# Shaping a nanobody against a DUF6894 protein

A tryptophan on a strand marked the binding site on this target, a DUF6894 domain-containing protein from Nitrobacteraceae. The site also took in hydrophobic helix residues and loops rich in polar and charged groups.

Target sequence: MPRYFFHVHNVEPSIDTQGEELPDDEAAWREATSYAGALFKDIDGRFRPGQEWSLEVMNETRKPIFFIHVGSRRKK

Starting nanobody: QLQLVESGGGLVQAGGSMRLSCAASGTSNFISMGWHRQAPGKQRELVAKIWDGEAYYDDSVKGRFTISRDNTKNTVYLQMNSLKVEDTAVYYCAALAISGHLRLYWGQGTQVTVSS

Structure prediction before any mutation:
């Protein structure tokens, strides 16, 4: 099975050096959305307006294939 | 292969200070790093966490404890001041990362005992 890598980017990147074997790109996308939800839960309301983070999925040749960006802003 | 190693625990008198350290082995930066504690007969609870450079504290330790992180050493510190007998617990370093899977990594724990 192909191997996929899930990197979290904020002020400093958190690099997934092990990766995970998944059947295909659609499975990797589902995993990425699940991780994004869990990261929001871990933040537990501590995410301040103006902060951002992203989750990047790379395939086993280290090519980026999906990107989830979470940004926030305070509006007047 | 990702391991968290705690140090700095021990016995201290009430009102005293103590500094805990937690060094992470491995090459990844963690999404968040922090400290939890477990008193006898109680569940493990969050004490302090750093997420994206921001520090968060349980209300019971605000103003007395300070968490800091040295990303160049992958190390987190907990400075504990004005210690109370109620702070007696095993303190665990914890770190969140994706390494194959999203996982919360735990240290072995270090005993902090505050005597009156």
């Amino acid at each position: 099975m192909p191997r996929y890598f899930f990197h979290v980017h904020n002020v400093e990147p958190s690099i997934d050096t092990q990766g995970e074997e998944l059947p295909d790109d659609e499975a990797a996308w589902r995993e990425a959305t699940s991780y994004a939800g869990a990261l929001f839960k871990d933040i537990d309301g501590r995410f301040r307006p103006g902060q951002e983070w992203s989750l990047e999925v790379m395939n086993e040749t280290r090519k980026p294939i999906f990107f989830i960006h979470v940004g926030s802003r305070r509006k007047k | 292969q990702l391991q968290l190693v705690e140090s700095g625990g021990g016995l201290v008198q009430a009102g005293g200070s103590m500094r805990l350290s937690c060094a992470a082995s491995g090459t990844s930066n963690f999404i968040s790093m922090g400290w939890h504690r477990q008193a006898p007969g109680k569940q493990r609870e969050l004490v302090a966490k750093i997420w994206d450079g921001e520090a968060y504290y349980d209300d019971s330790v605000k103003g007395r404890f300070t968490i800091s992180r040295d990303n160049t050493k992958n190390t987190v510190y907990l400075q504990m001041n004005s210690l109370k007998v109620e702070d007696t617990a095993v303190y665990y370093c914890a770190a969140l990362a994706i390494s194959g899977h999203l996982r919360l990594y735990w240290g072995q724990g270090t005993q902090v005992t505050v005597s009156s």

All structures and outcomes here were predicted by a model, and none was verified by experiment. Each trial applied swaps to the best binder so far, called the template. Numbering runs sequentially along each chain and follows no antibody scheme.

## Trial 1: Asp52→Glu + Ser99→Arg + His101→Phe

In the binder's CDR2, Asp52 lay against target Asn10 and hydrogen-bonded to the backbone of target Val11. In CDR3, Ser99 bonded to target Gln18, and His101 rested on target Glu20.

Predicted binding was reduced, and the model could not place the variant reliably. All three side chains grew, so crowding was a possible cause.

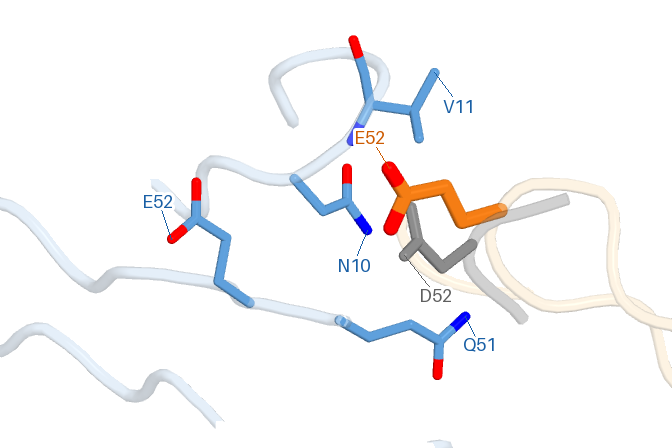
Asp52→Glu laid onto the template's pose, with the old side chain gray, the new one orange, and target Asn10, Val11 and Gln51 blue. Throughout, dashed lines are the polar contacts of just the one model drawn; a bond that most other predictions lack is treated as absent in the text.

## Trial 2: Lys49→His + Trp51→Thr + Asp52→Thr

Binder Lys49 formed a salt bridge with target Asp42 and bonded to its backbone. Trp51, also in CDR2, nestled against target Ile43, Phe47 and Trp53, while Asp52 met target Asn10 and Val11.

This was a predicted loss. No dependable pose emerged, but threonine probably could not cover the tryptophan's hydrophobic patch, and histidine, shorter and mostly neutral, would replace lysine poorly.

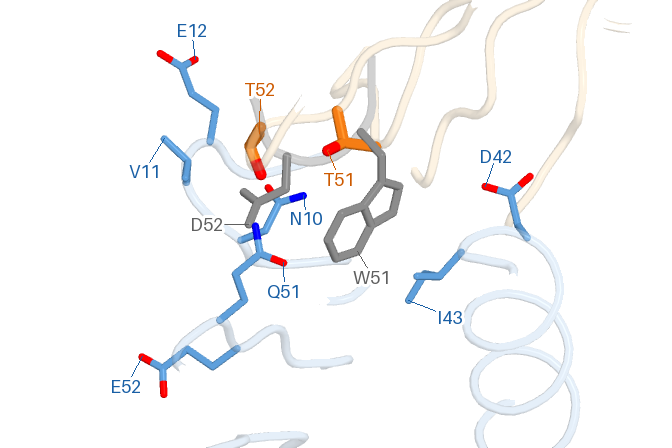
Trp51→Thr + Asp52→Thr overlaid on the template's pose, near target Asn10, Val11, Asp42 and Ile43.

## Trial 3: Phe30→Asn + Ile31→Phe + Ser99→Lys

In CDR1, Phe30 grazed target Ser14, and Ile31 sat against target Val8 and Leu39. Binder Ser99 bonded to target Gln18.

By the model, the variant was less likely to bind, and its position was uncertain. A rigid ring may have fitted poorly in the isoleucine's place, though either other swap could have contributed.

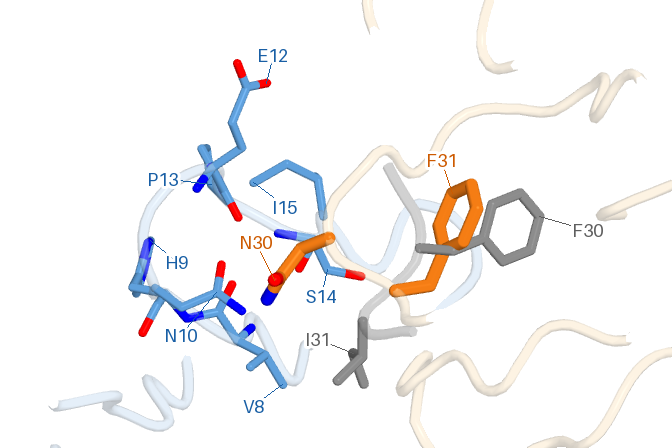
Phe30→Asn + Ile31→Phe overlaid on the template's pose, near target Val8, Asn10 and Ser14.

## Trial 4: Thr27→Ser + Gly100→Leu + Leu102→Asn

Binder Thr27 brushed target Thr17. In CDR3, the Gly100 backbone bonded to target Asp16, and Leu102 leaned on target Tyr35.

Predicted binding was weaker, with no trustworthy contacts to inspect. Replacing glycine may have restricted the loop, and polar asparagine would offer the tyrosine ring less hydrophobic surface.

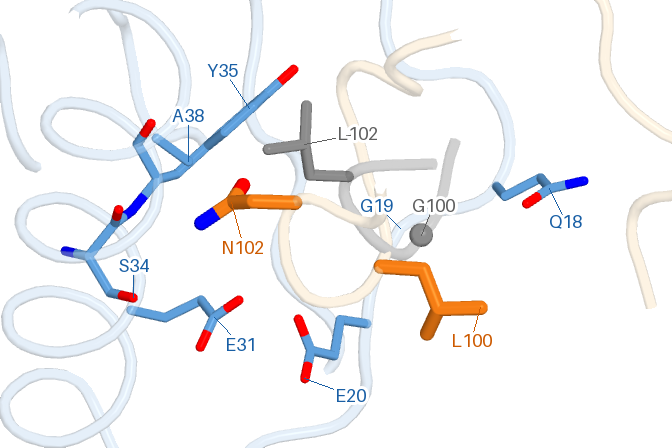
Gly100→Leu + Leu102→Asn with target Gln18, Gly19, Glu20 and Tyr35.

## Trial 5: Ser28→His + Tyr56→Phe + Ile98→Leu

Binder Ser28 bonded to the backbone of target Ile15. Binder Tyr56 lay along target Arg46 and bonded to its backbone, while Ile98 in CDR3 fitted among target Phe6, Asp16 and Tyr35.

The variant was inferior by the score, and its pose was unresolved. Even the conservative swaps may have mattered, since phenylalanine lacks a hydroxyl and leucine branches differently from isoleucine.

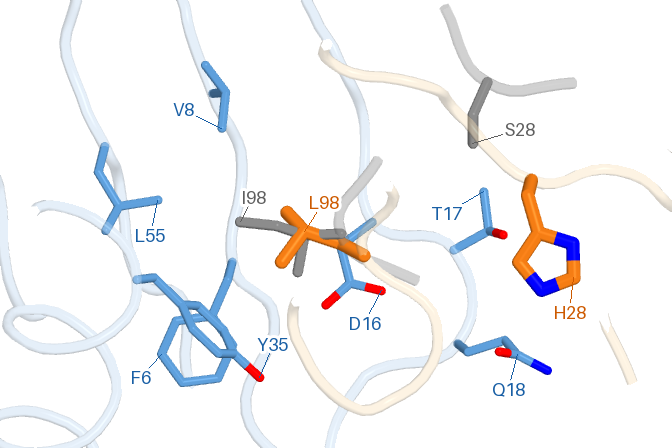
Ser28→His + Ile98→Leu with target Phe6, Asp16, Thr17 and Tyr35.

## Trial 6: Ile31→Phe + Gly100→Lys

Binder Ile31 touched target Val8 and Leu39, and binder Gly100 reached target Asp16 through its backbone.

The pair reduced predicted binding and left the placement in doubt. Lysine might seem suited to this acidic region, but added bulk at either position could have outweighed any attraction.

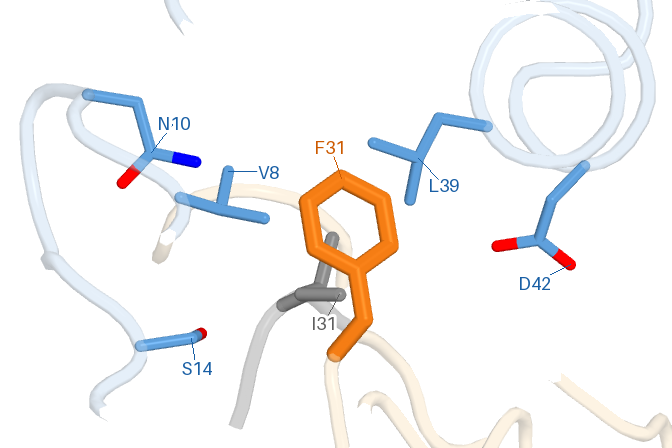
Ile31→Phe with target Val8, Leu39 and Asp42.

## Trial 7: Asn29→His + Trp51→Val + Asp52→Thr

Asn29 in CDR1 hydrogen-bonded with target Pro13 and Ser14. Binder Trp51 covered the patch around target Trp53, and binder Asp52 met target Asn10 and Val11.

A predicted loss followed, without a reliable pose. Valine, although hydrophobic, was perhaps too small to span that patch.

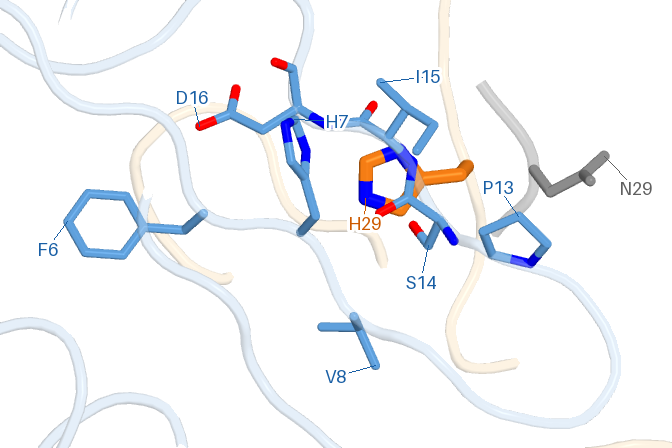
Asn29→His overlaid on the template's pose, near target Pro13, Ser14 and Ile15.

## Trial 8: Thr27→Ser + Ile31→Phe

Binder Thr27 only skimmed target Thr17, whereas binder Ile31 bridged the target's strand residue Val8 and helix residue Leu39.

Predicted binding was weaker, and the complex was poorly defined. Because the serine swap was mild and peripheral, suspicion fell mainly on phenylalanine, although it was never tested alone.

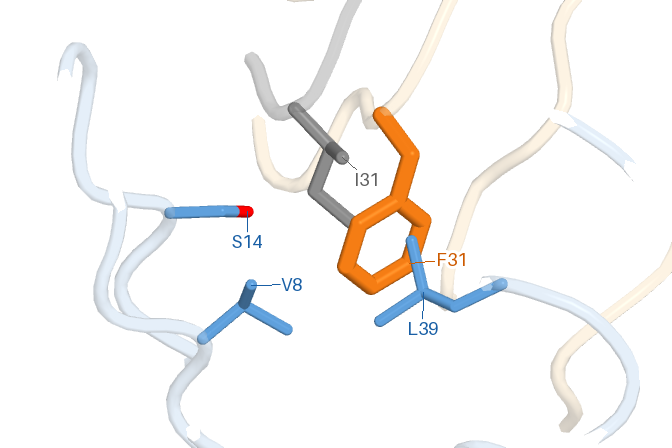
Ile31→Phe with target Val8, Ser14 and Leu39.

## Trial 9: Ser32→Asn + Lys49→Asn

Both binder residues faced target Asp42, Ser32 with a light touch and Lys49 with a salt bridge and a hydrogen bond.

The model judged this variant less likely to bind and found no convincing placement. Neutral asparagine could not keep the charge pair, which plausibly contributed.

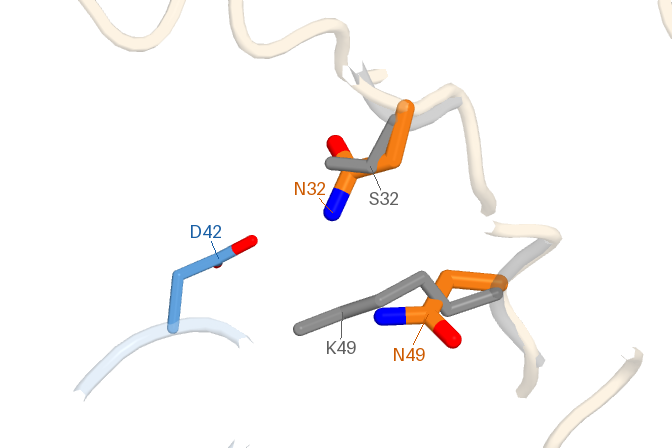
Ser32→Asn + Lys49→Asn overlaid on the template's pose, beside target Asp42.

## Trial 10: Asn29→Ser + Trp51→Val + Ala97→Lys

Binder Asn29 bonded with target Pro13 and Ser14, and binder Ala97 just reached that serine. Binder Trp51 lay on target Ile43, Phe47 and Trp53.

Predicted binding was reduced. With the pose uncertain, loss of the large indole ring was a reasonable explanation, as was crowding by the new lysine.

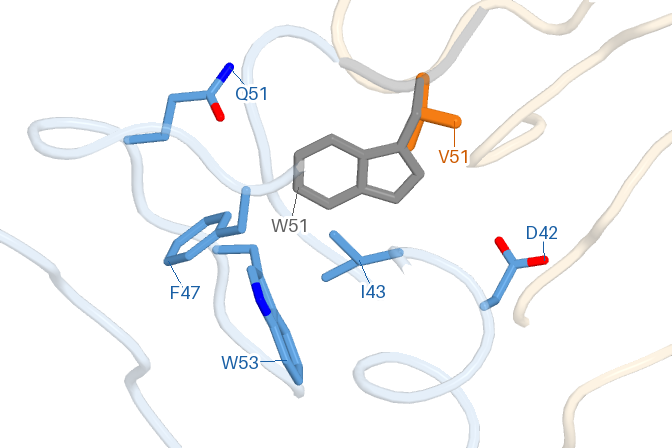
Trp51→Val overlaid on the template's pose, near target Ile43, Phe47 and Trp53.

## Trial 11: Asp52→Gly + Tyr56→Leu

Binder Asp52 touched target Asn10 and bonded to the backbone of target Val11. Binder Tyr56 rested on target Arg46 and bonded to its backbone.

Predicted binding was greatly improved, and this variant replaced the starting design as the template.

Gly52 made backbone-to-backbone hydrogen bonds with target Val11 and Glu12, and Leu56 settled against target Arg46 and Phe47. Binder Trp51 gained packing with target Asn10 and Leu39, and framework Leu46 reached target Arg46, although binder Asn29 lost its bond to target Pro13. Glycine probably let the backbones approach while removing a negative charge near target Glu12, but neither swap could be credited alone.

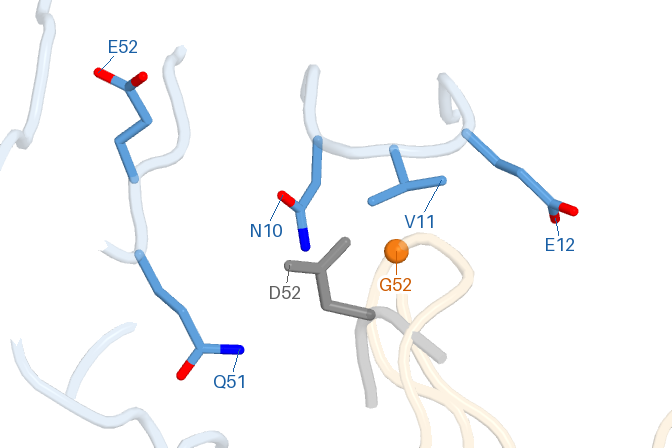
Asp52→Gly with target Asn10, Val11 and Glu12.

## Trial 12: Tyr57→Asn + His101→Ile

In the new template, Tyr57 of CDR2 grazed target Arg46, and His101 both pressed against and hydrogen-bonded to target Glu20.

The result was inferior by the score. Asn57 still brushed target Arg46, while Ile101 left target Glu20 and only skimmed target Tyr35. These contacts did not settle the cause. Branched isoleucine may have suited the loop poorly, or Tyr57 may have supported the binder's own structure.

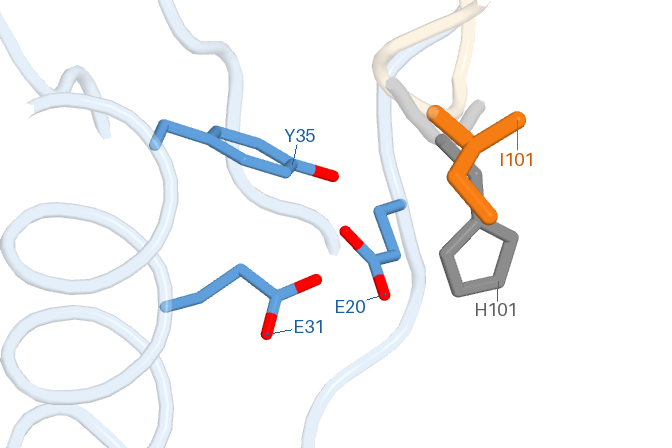
His101→Ile with target Glu20, Glu31 and Tyr35.

## Trial 13: Phe30→Ile + His101→Gly

Binder Phe30 lightly touched target Ser14, and binder His101 engaged target Glu20.

Predicted binding was essentially unchanged, so the template stayed. The Ile30 backbone bonded to target Ser14 as binder Asn29 lost that bond, and Gly101 merely grazed target Glu20 and Tyr35. Binder Trp51 and Leu56 both left target Phe47, respectively gaining a bond to the backbone of target Leu39 and packing with target Ile43. The histidine's contacts seemed dispensable, unless other changes offset their loss.

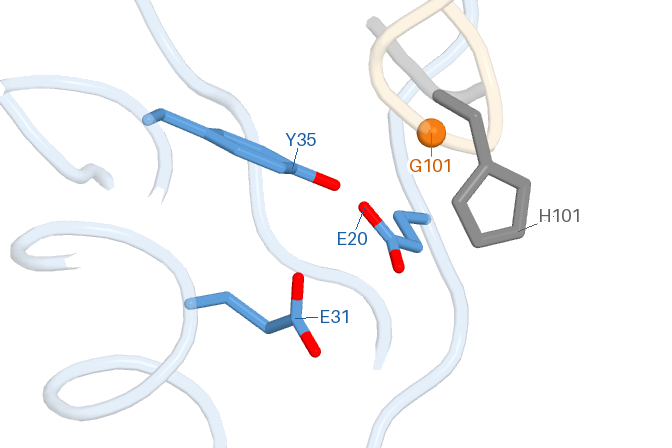
His101→Gly with target Glu20, Glu31 and Tyr35.

## Trial 14: Asn29→Thr + Ser99→Gly + His101→Gly

The template's Asn29 hydrogen-bonded with target Ser14 and the backbone of target Ile15. In CDR3, Ser99 bonded to target Gln18 and His101 to target Glu20.

The predicted gain was large, and all three swaps entered the template.

Thr29 kept the bond to target Ile15 and packed against both it and target Ser14. The new glycines made only glancing contacts, but between them Gly100 gained a backbone-to-backbone bond with target Gly19. Binder Trp51 and Leu56 lost packing with target Phe47, as did binder Glu54 with target Val11. A more flexible CDR3 may have followed the target loop more closely while threonine added packing, though their shares were not separated.

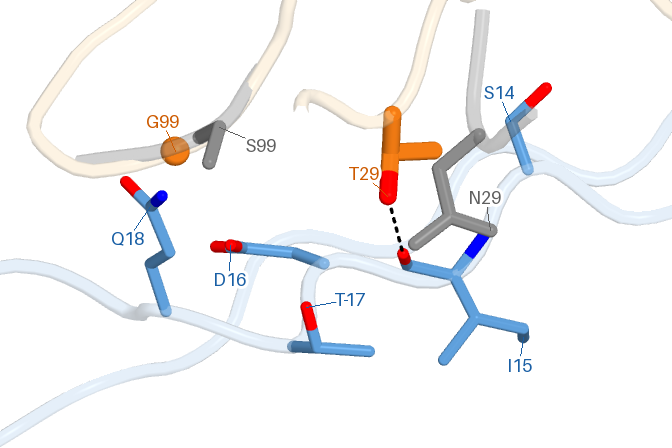
Asn29→Thr + Ser99→Gly with target Ser14, Ile15, Asp16 and Gln18.

## Trial 15: Phe30→Thr + Trp51→Thr

Binder Phe30 brushed target Ser14. Binder Trp51 now contacted target Asn10, Leu39, Asp42, Ile43 and Trp53, with hydrogen bonds to the asparagine and aspartate.

Predicted binding was far weaker, and no credible pose remained. Every variant that shrank Trp51 had fared worse, suggesting that its broad ring mattered, although other swaps always came along.

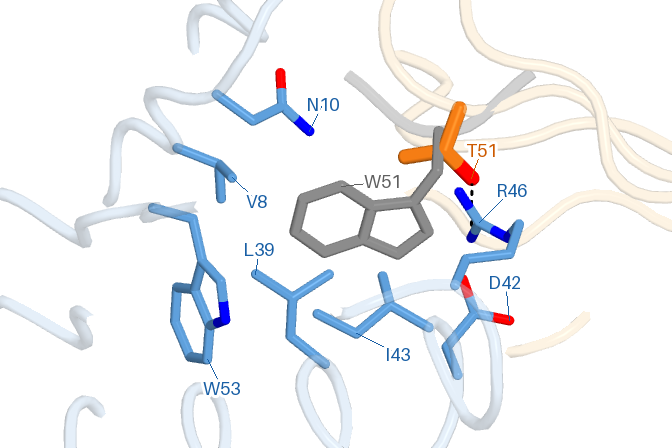
Trp51→Thr with target Asn10, Leu39, Asp42, Ile43 and Trp53.

## Trial 16: Ile31→Gln + Gly52→Lys

Binder Ile31 sat against target Val8 and Leu39, while binder Gly52 paired with the backbone of target Val11 and Glu12.

The variant was much less likely to bind, by the model, and could not be placed with confidence. Glutamine probably suited the hydrophobic contact poorly, and lysine may have disturbed the backbone pairing despite the nearby glutamate.

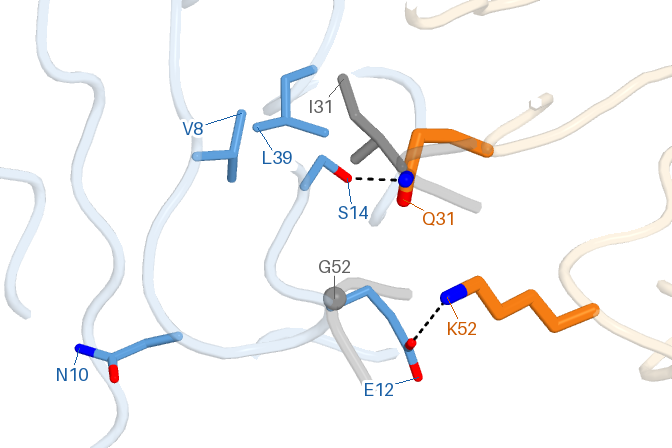
Ile31→Gln + Gly52→Lys with target Val8, Asn10, Glu12 and Leu39.

## Trial 17: Ile31→Glu + Gly52→His

Binder Ile31 again began against target Val8 and Leu39, and binder Gly52 alongside target Val11 and Glu12.

The predicted loss was large, and the pose was indeterminate. Burying a carboxylate among hydrophobic groups would be costly, and histidine may have held the backbones apart.

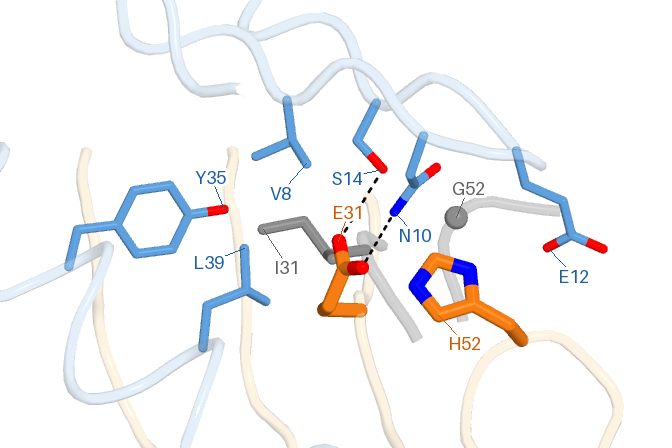
Ile31→Glu + Gly52→His with target Val8, Glu12, Tyr35 and Leu39.

## What the target favored

The best design came from trial 14 and carried Asn29→Thr + Asp52→Gly + Tyr56→Leu + Ser99→Gly + His101→Gly. Its predicted binding was far stronger than the starting design's, and its interface was modelled confidently.

Final nanobody: QLQLVESGGGLVQAGGSMRLSCAASGTSTFISMGWHRQAPGKQRELVAKIWGGEALYDDSVKGRFTISRDNTKNTVYLQMNSLKVEDTAVYYCAALAIGGGLRLYWGQGTQVTVSS

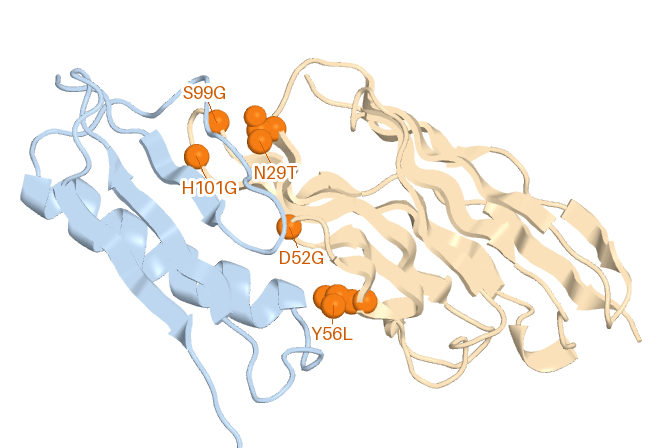
The final complex, with the target pale blue, the binder pale orange, and side chains that differ from the start as orange spheres.

The predictions favored a hydrophobic center on the binder: a large aromatic Trp51 against target Leu39, Ile43 and Trp53, an aliphatic Ile31 against target Val8 and Leu39, and Ile98 and Leu102 against target Tyr35. Complementary charges surrounded it, with binder Lys49, Asp58 and Lys73 pairing with target Asp42, Arg46 and Glu12, respectively. Binder Leu46 and Leu56 also lay against that arginine.

Along the target's loops, the predictions favored small binder residues and backbone hydrogen bonds: threonine at 29, and glycine at 52 and 99 through 101. Since swaps always came in groups, the warnings for single positions remained inferences. The model disfavored binders that shrank Trp51, removed the charge of Lys49, made position 31 aromatic or polar, or put bulky side chains at 52 or 100.